Target, a NUDIX domain-containing protein from Bacillota: MQGYNVLMIYNSDMDRLLMCMRLKEPYKGLRNLVGGKIEPGESGMDAAYRELYEETNISRDQITLRHLMDFKYYYQDCYVEVYAGKLNGDVEVAGDENELYWSDLNQDFFDMALFAGEGNIGHMIEQVKMSGVLN

Starting minibinder: MLEELLEEIEKEVIEKKGEKVNKNELKGLIAVLRIIIEKYGIESLEKRKPLLPAMPAFNNEEYVDSIIKRFKELE

Co-folded model of the target and the binder:
């Protein structure tokens, strides 16, 4: 079963969420969160920090990641580990595969016409709020 | 009524899973179901099925199918 991660990166003020515009499948043309494959022999946390750095240039000393939740897609035989974190301070982000941007949180993250994941981004945002994991 | 069914589902998952259930995750999932249904209607749940079976609290595609059917019967 192939593992993937999804990374919910908030700015230090917790009023912006780091997102990307997908330039490749899956979800080409939709707004998404950064993330990628968990490699064989790699811990989930190590994979989360590695993918974060590769996708955004954010390093381990700039953020503390917390495991939020997992998803398992039985028919696709894959799973997703969700991590969330709040940046310690302002950082310059840089992506090489996807266009990164800071999204405000006053949007309908359940809108399938704009956001990847069939409402899952909205779900994950709600879970961050309910869990208090970044408080 | 929608709220009654949501309460029944929450109780069913707690009874089935016992102490294994993450109650905060379950409460969040129930809140999200309410948001989706109120904003987009019960009919939108079919398009969003990949979301629901992946949730640890539900843990079961058959259960997800059954609750979507129960929501549809409220109409």

All structures and binding outcomes described here were predicted by computer rather than measured.

## Trial 1: I35E/K39L/E61D

According to the prediction, I35E/K39L/E61D made the binder far worse at holding the target. In the parent (the best design so far), Ile35 lay against target Phe110, Lys39 formed a salt bridge with target Asp108, and Glu61 hydrogen-bonded to target Tyr75. The variant could not be placed reliably. A charge beside an aromatic ring, a lost ion pair and a shorter acid could each have contributed.

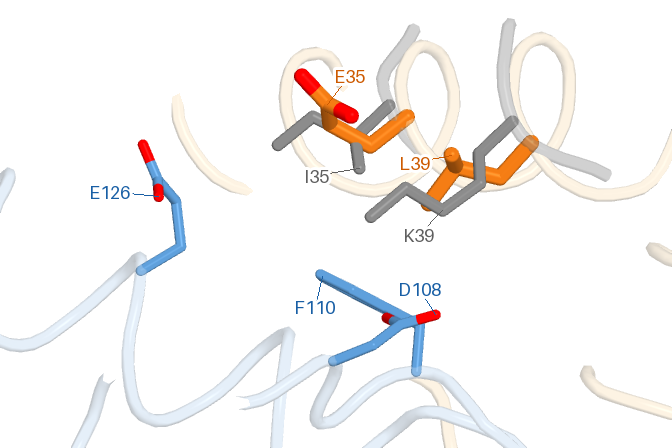
I35E and K39L laid onto the parent's pose near target Asp108, Phe110 and Glu126, with old side chains gray, new ones orange and target residues blue. In every panel, a dashed line is a polar contact in that particular model; the text counts only contacts that most of the models share.

## Trial 2: P50N

Grafting P50N onto the parent improved its predicted grip on the target. Pro50, in binder helix 3, had only grazed target Tyr73 and Glu118. Asn50 rested against Tyr73, and its backbone and that of binder Lys49 hydrogen-bonded to Glu118. Removing the rigid proline ring may have let this stretch settle against the target. The mutation was kept.

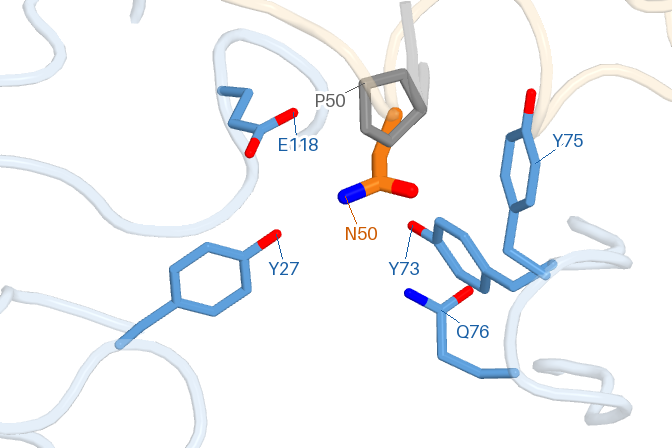
P50N near target Tyr73, Tyr75 and Glu118.

## Trial 3: E25D/N59F

E25D/N59F was expected to lower affinity for the target. In binder helix 2, the shorter Asp25 still hydrogen-bonded to target Gln127 but no longer reached target Met69. In the binder's loop, Phe59 lost the contact that Asn59 had made with target Tyr74. The backbone bonds gained in trial 2 also disappeared, and neither mutation could be blamed alone.

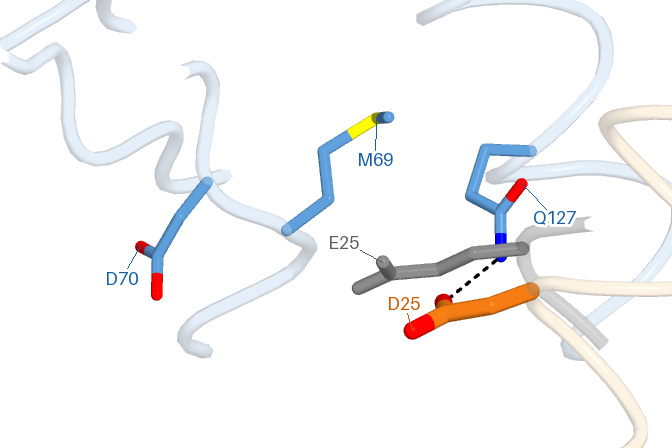
E25D near target Met69, Asp70 and Gln127.

## Trial 4: R48G

With R48G, the binder was predicted to hold the target far less well. From helix 3, Arg48 had lain along target Met112 and Glu118 and hydrogen-bonded to the target backbone at Phe110 and Glu118. Glycine has no side chain to do either job and tends to destabilize helices, which may explain why no dependable binding mode emerged.

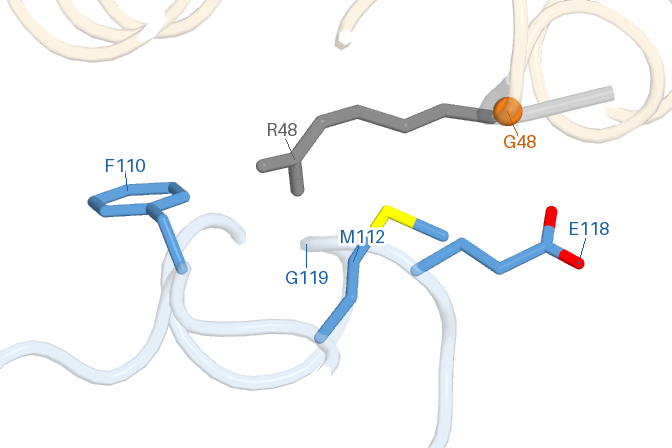
R48G laid onto the parent's pose beside target Phe110, Met112 and Glu118.

## Trial 5: K39L

Introducing K39L alone greatly loosened the modelled grip, leaving the binder's placement uncertain. Leucine suits a helix but cannot replace the salt bridge from binder Lys39 to target Asp108. This mutation could therefore have been enough to cause the loss in trial 1, although that did not clear the other two.

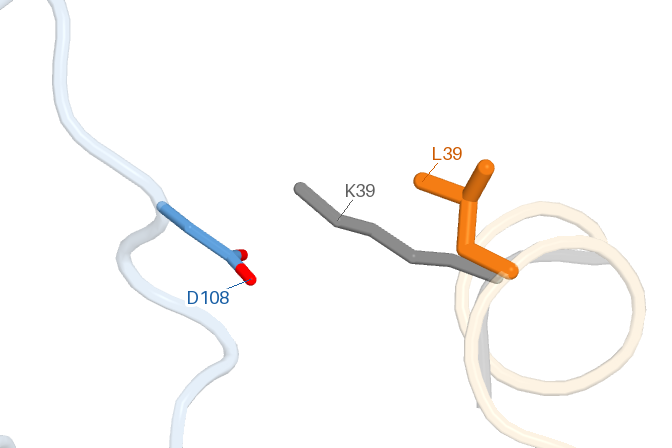
K39L laid onto the parent's pose beside target Asp108.

## Trial 6: R48I

R48I was expected to lower affinity sharply, and it gave no trustworthy complex. Isoleucine offered hydrophobic bulk, but neither the reach of binder Arg48 nor its hydrogen bond donors. Bulk alone was apparently insufficient opposite the target's exposed backbone.

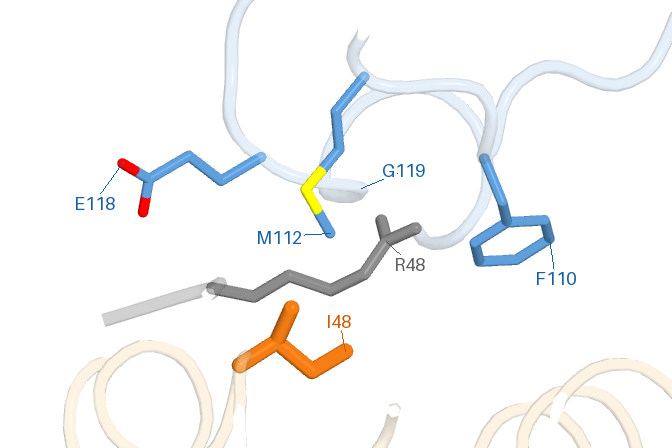
R48I near target Phe110, Met112 and Glu118.

## Trial 7: K39R

According to the prediction, K39R made the binder no better or worse at holding the target. Arg39 preserved both the packing and the salt bridge with target Asp108. Set beside K39L, this suggested that positive charge mattered more than the exact shape of the side chain. The parent kept Lys39.

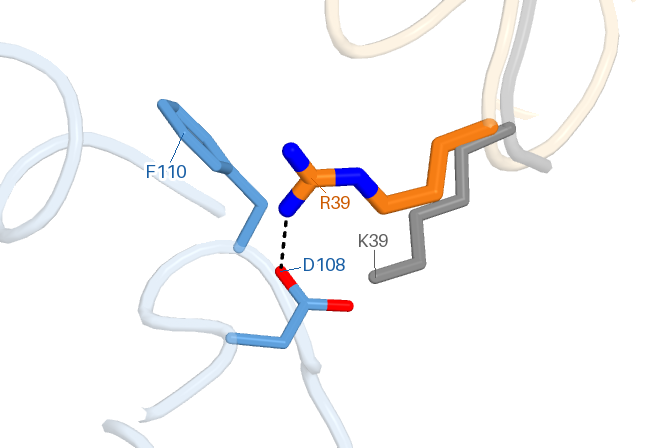
K39R near target Asp108 and Phe110.

## Trial 8: N24I/A31R

Adding N24I/A31R to the parent tightened its computed grip. In binder helix 2, Asn24 had only brushed target Gln127 and Met130, and Ala31 had made no lasting contact. Both new side chains lay against Met130, and Arg31 also formed a salt bridge with target Glu126. Covering a hydrophobic methionine and pairing a nearby acid were both plausible gains, though their shares could not be separated. Both mutations were carried forward.

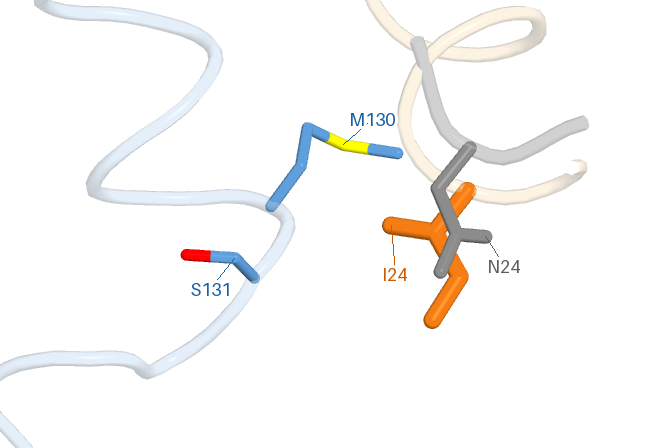
N24I near target Met130 and Ser131.

## Trial 9: R48N

R48N was expected to reduce affinity greatly. Binder Asn48 still touched target Met112 and Glu118, but the hydrogen bonds to the target backbone were gone. Asparagine can donate such bonds, so it was probably too short to deliver them here.

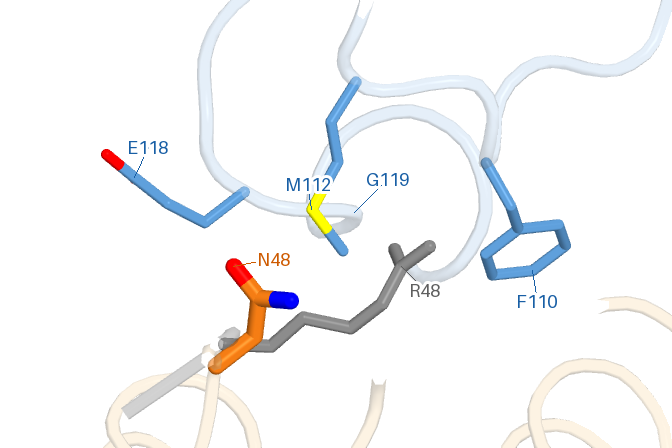
R48N near target Phe110, Met112 and Glu118.

## Trial 10: R48I

On the updated parent, R48I again left the binder far worse at holding the target in the prediction. This time Ile48 could be placed, and it scarcely reached target Met112 and Glu118. Arginine's hydrogen bonds were lost, as was the backbone bond from binder Asn50 to Glu118. The gains in helix 2 did not compensate.

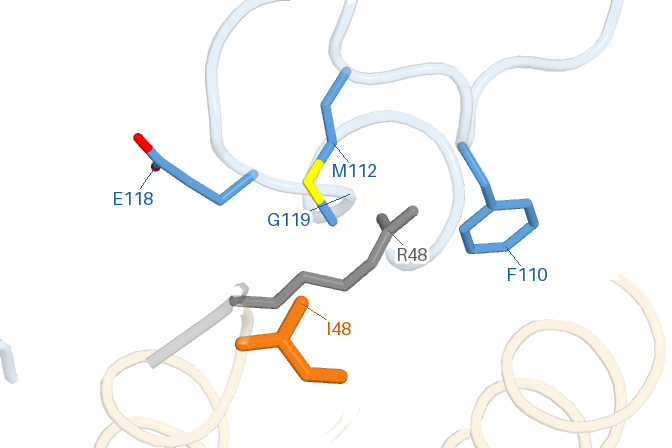
R48I beside target Phe110, Met112, Glu118 and Gly119.

## Trial 11: K27R/K39L/P56N

Grafting K27R/K39L/P56N onto the parent severely weakened its predicted grip. Binder Lys27 had rested on target Met130, and binder Pro56 had skimmed target Asp70, but the variant's contacts could not be assigned. Removing the charge that paired with target Asp108 was a sufficient explanation, given trial 5, so little could be learned about the other two mutations.

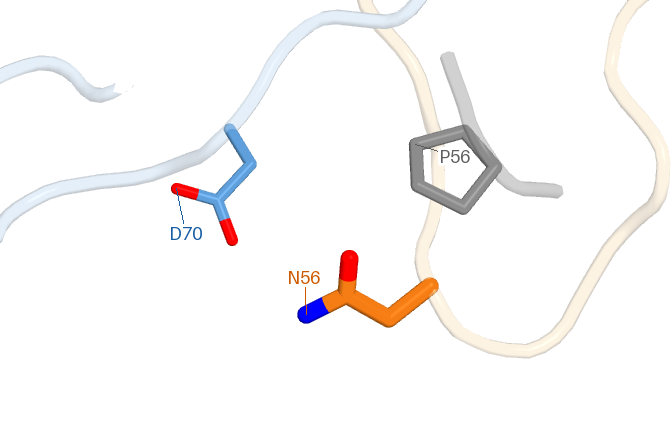
P56N near target Asp70.

## Trial 12: I24F

I24F was expected to lower affinity. Whereas binder Ile24 had sat against target Met130, the larger Phe24 made only glancing contact with it and with target Gln127. Binder Arg31 also lost its packing against target Glu126. The flat ring seemed to fit this site less well than a compact, branched side chain.

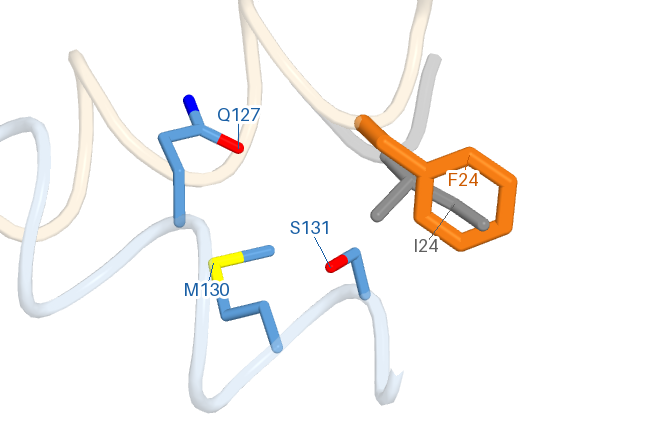
I24F near target Gln127, Met130 and Ser131.

## Trial 13: V32N/K39R/E61Q

By the prediction, V32N/K39R/E61Q made the binder much worse at holding the target. Val32, in helix 2, had nestled among target Phe110, His123 and Glu126. The binder shifted, and Asn32 instead met target Gly119 and the backbone of target Glu118. Binder Arg39 kept its salt bridge, while Gln61 touched target Tyr75 without the former hydrogen bond. Since K39R alone had been neutral, suspicion fell on placing a polar group in valine's hydrophobic seat, on the lost bond to Tyr75, or on both.

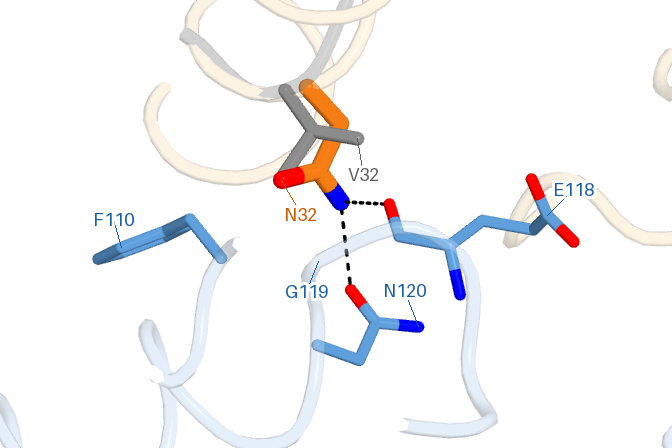
V32N near target Phe110, Glu118 and Gly119, with the old binder laid onto the new pose.

## Trial 14: M55Q/N59Q/I67V

Introducing M55Q/N59Q/I67V improved the modelled grip. In the binder's loop, Gln55 gave up methionine's contacts with target Met69, Phe71 and His123, while Gln59 touched target Lys72 and Tyr74 but lost asparagine's hydrogen bond to the latter. Position 67, in binder helix 4, had no stable contact before or after. Elsewhere, the backbone of binder Asn50 exchanged its bond to target Glu118 for bonds to target Tyr73 and Asn120. These mixed changes did not clearly explain the gain. All three mutations passed into the parent.

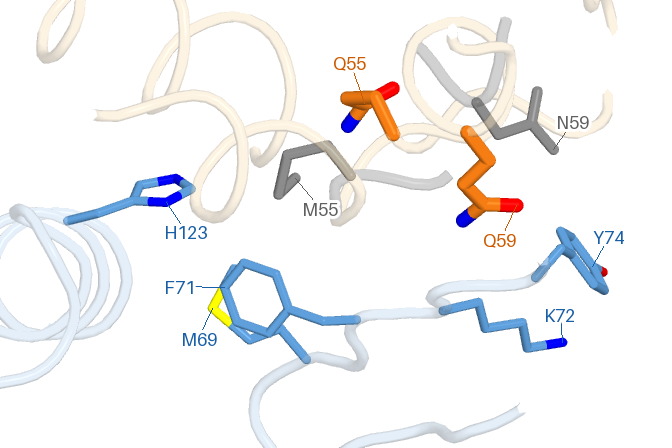
N59Q and M55Q near target Met69, Phe71, Lys72, Tyr74 and His123.

## Trial 15: N50K

N50K was expected to cause a large fall in affinity. Binder Asn50 had hydrogen-bonded to target Glu118 through its side chain and to target Tyr73 and Asn120 through its backbone. Lysine might have paired with the glutamate, but it lay against target Tyr75 instead, and distant binder Glu25 lost contacts too. The site appeared to suit a short polar residue better than a long charged one.

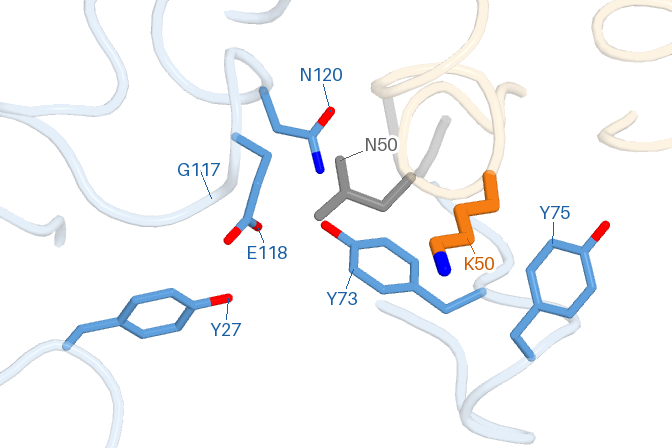
N50K near target Tyr73, Tyr75, Glu118 and Asn120.

## Trial 16: P53V

According to the prediction, P53V made the binder better at holding the target. Pro53, in helix 3, had touched target Tyr73 and shared a backbone hydrogen bond with target Lys72, whereas Val53 hardly met the target. However, binder Ala54 regained its backbone bond to Lys72, and binder Arg48 its bond to the backbone of target Glu118. The benefit was probably indirect, with proline's removal letting nearby residues adjust. The mutation was kept.

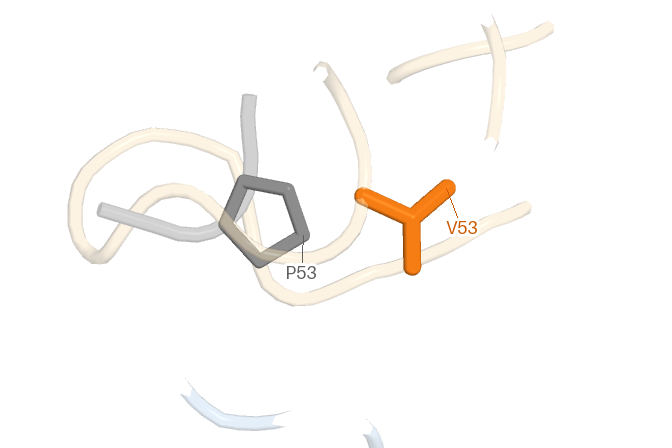
P53V, with the old binder laid onto the new pose.

## Trial 17: G28A

Adding G28A to the parent left its computed grip about the same. Gly28, in binder helix 2, had only slight contact with target Glu126, Gln127 and Met130. Alanine's methyl group fitted against the last two, so there seemed to be room for it, but the extra contact brought no clear benefit. Gly28 was retained.

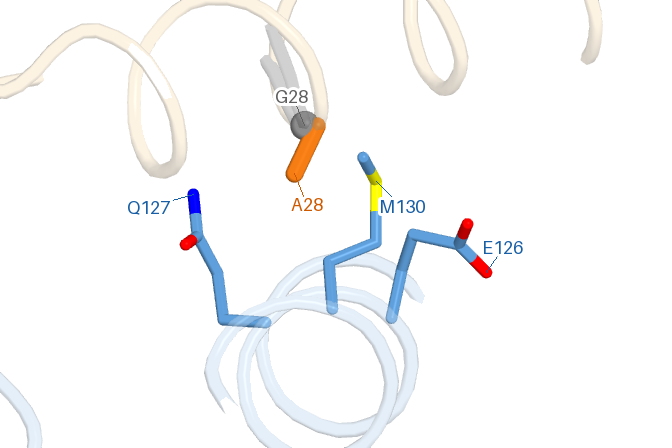
G28A near target Glu126, Gln127 and Met130.

## Trial 18: I24F

I24F, repeated on the current parent, was again expected to lower affinity. Here Phe24 did lie against target Met130 and Ser131, and its backbone bonded to target Gln127. However, binder Glu25 lost its hold on Gln127 and came near the like charge of target Asp70. In both trials, accommodating the ring seemed to cost other contacts along the helix.

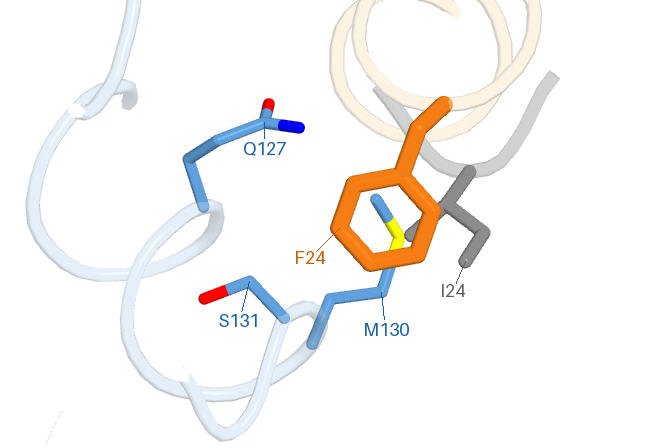
I24F beside target Gln127, Met130 and Ser131.

## Trial 19: G28D/E61D

With G28D/E61D, the binder was predicted to be far worse at holding the target. Asp28 gained hydrogen bonds to target His123 and Gln127 but brought a negative charge close to target Glu126, and binder Glu25 lost its contacts with target Met69 and Gln127. Binder Asp61 preserved the interactions with target Tyr75. Repulsion and crowding at position 28 were thus the likelier cause, although G28D was not tested alone.

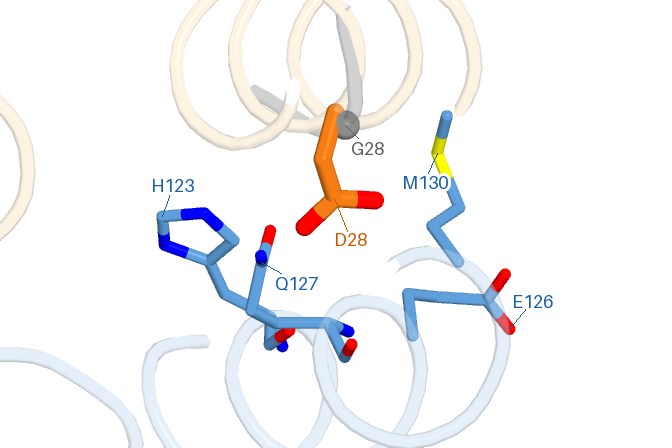
G28D near target His123, Glu126, Gln127 and Met130.

## The resulting design

The best design came from trial 16. It carried N24I/A31R/P50N/P53V/M55Q/N59Q/I67V and was predicted to bind far better than the starting design, with a confidently modelled interface.

Its sequence: MLEELLEEIEKEVIEKKGEKVNKIELKGLIRVLRIIIEKYGIESLEKRKNLLVAQPAFQNEEYVDSVIKRFKELE

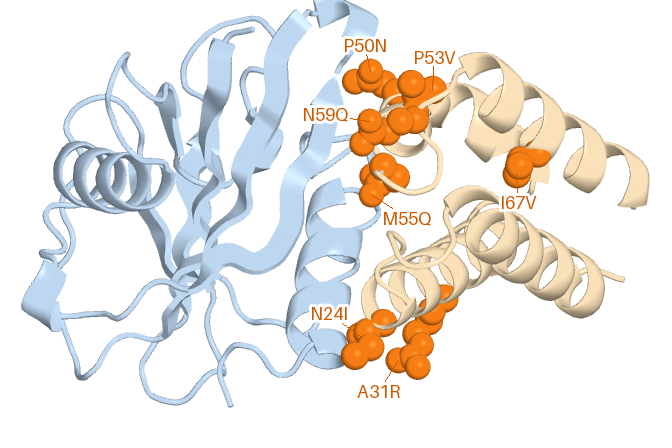
The whole final complex, with the target pale blue, the binder pale orange and the mutated side chains as orange spheres.

The predictions most clearly favored two binder anchors: arginine at 48, long enough to hydrogen-bond to the target backbone at Phe110, and lysine or arginine at 39, opposite target Asp108. Binder Val32, Ile35, Ile36 and Tyr40 gave target Phe110 a hydrophobic cover, although none was varied alone. Along the same helix, the favored pair was Ile24 and Arg31, against target Met130 and Glu126, with glycine or alanine at binder position 28.

In binder helix 3, the predictions preferred Asn50 and Val53 to proline. Polar binder residues completed the final interface, with Gln55 by then bonding to target Asn120 and His123, Gln59 to target Tyr74, and Glu61 to target Tyr75, though their individual worth remained untested. The binder changes to avoid were a shorter side chain at 48, loss of the charge at 39, phenylalanine at 24 and lysine at 50. On the weaker evidence of combined mutations, the predictions also disfavored an acid at 28 or 35 and a polar residue at 32.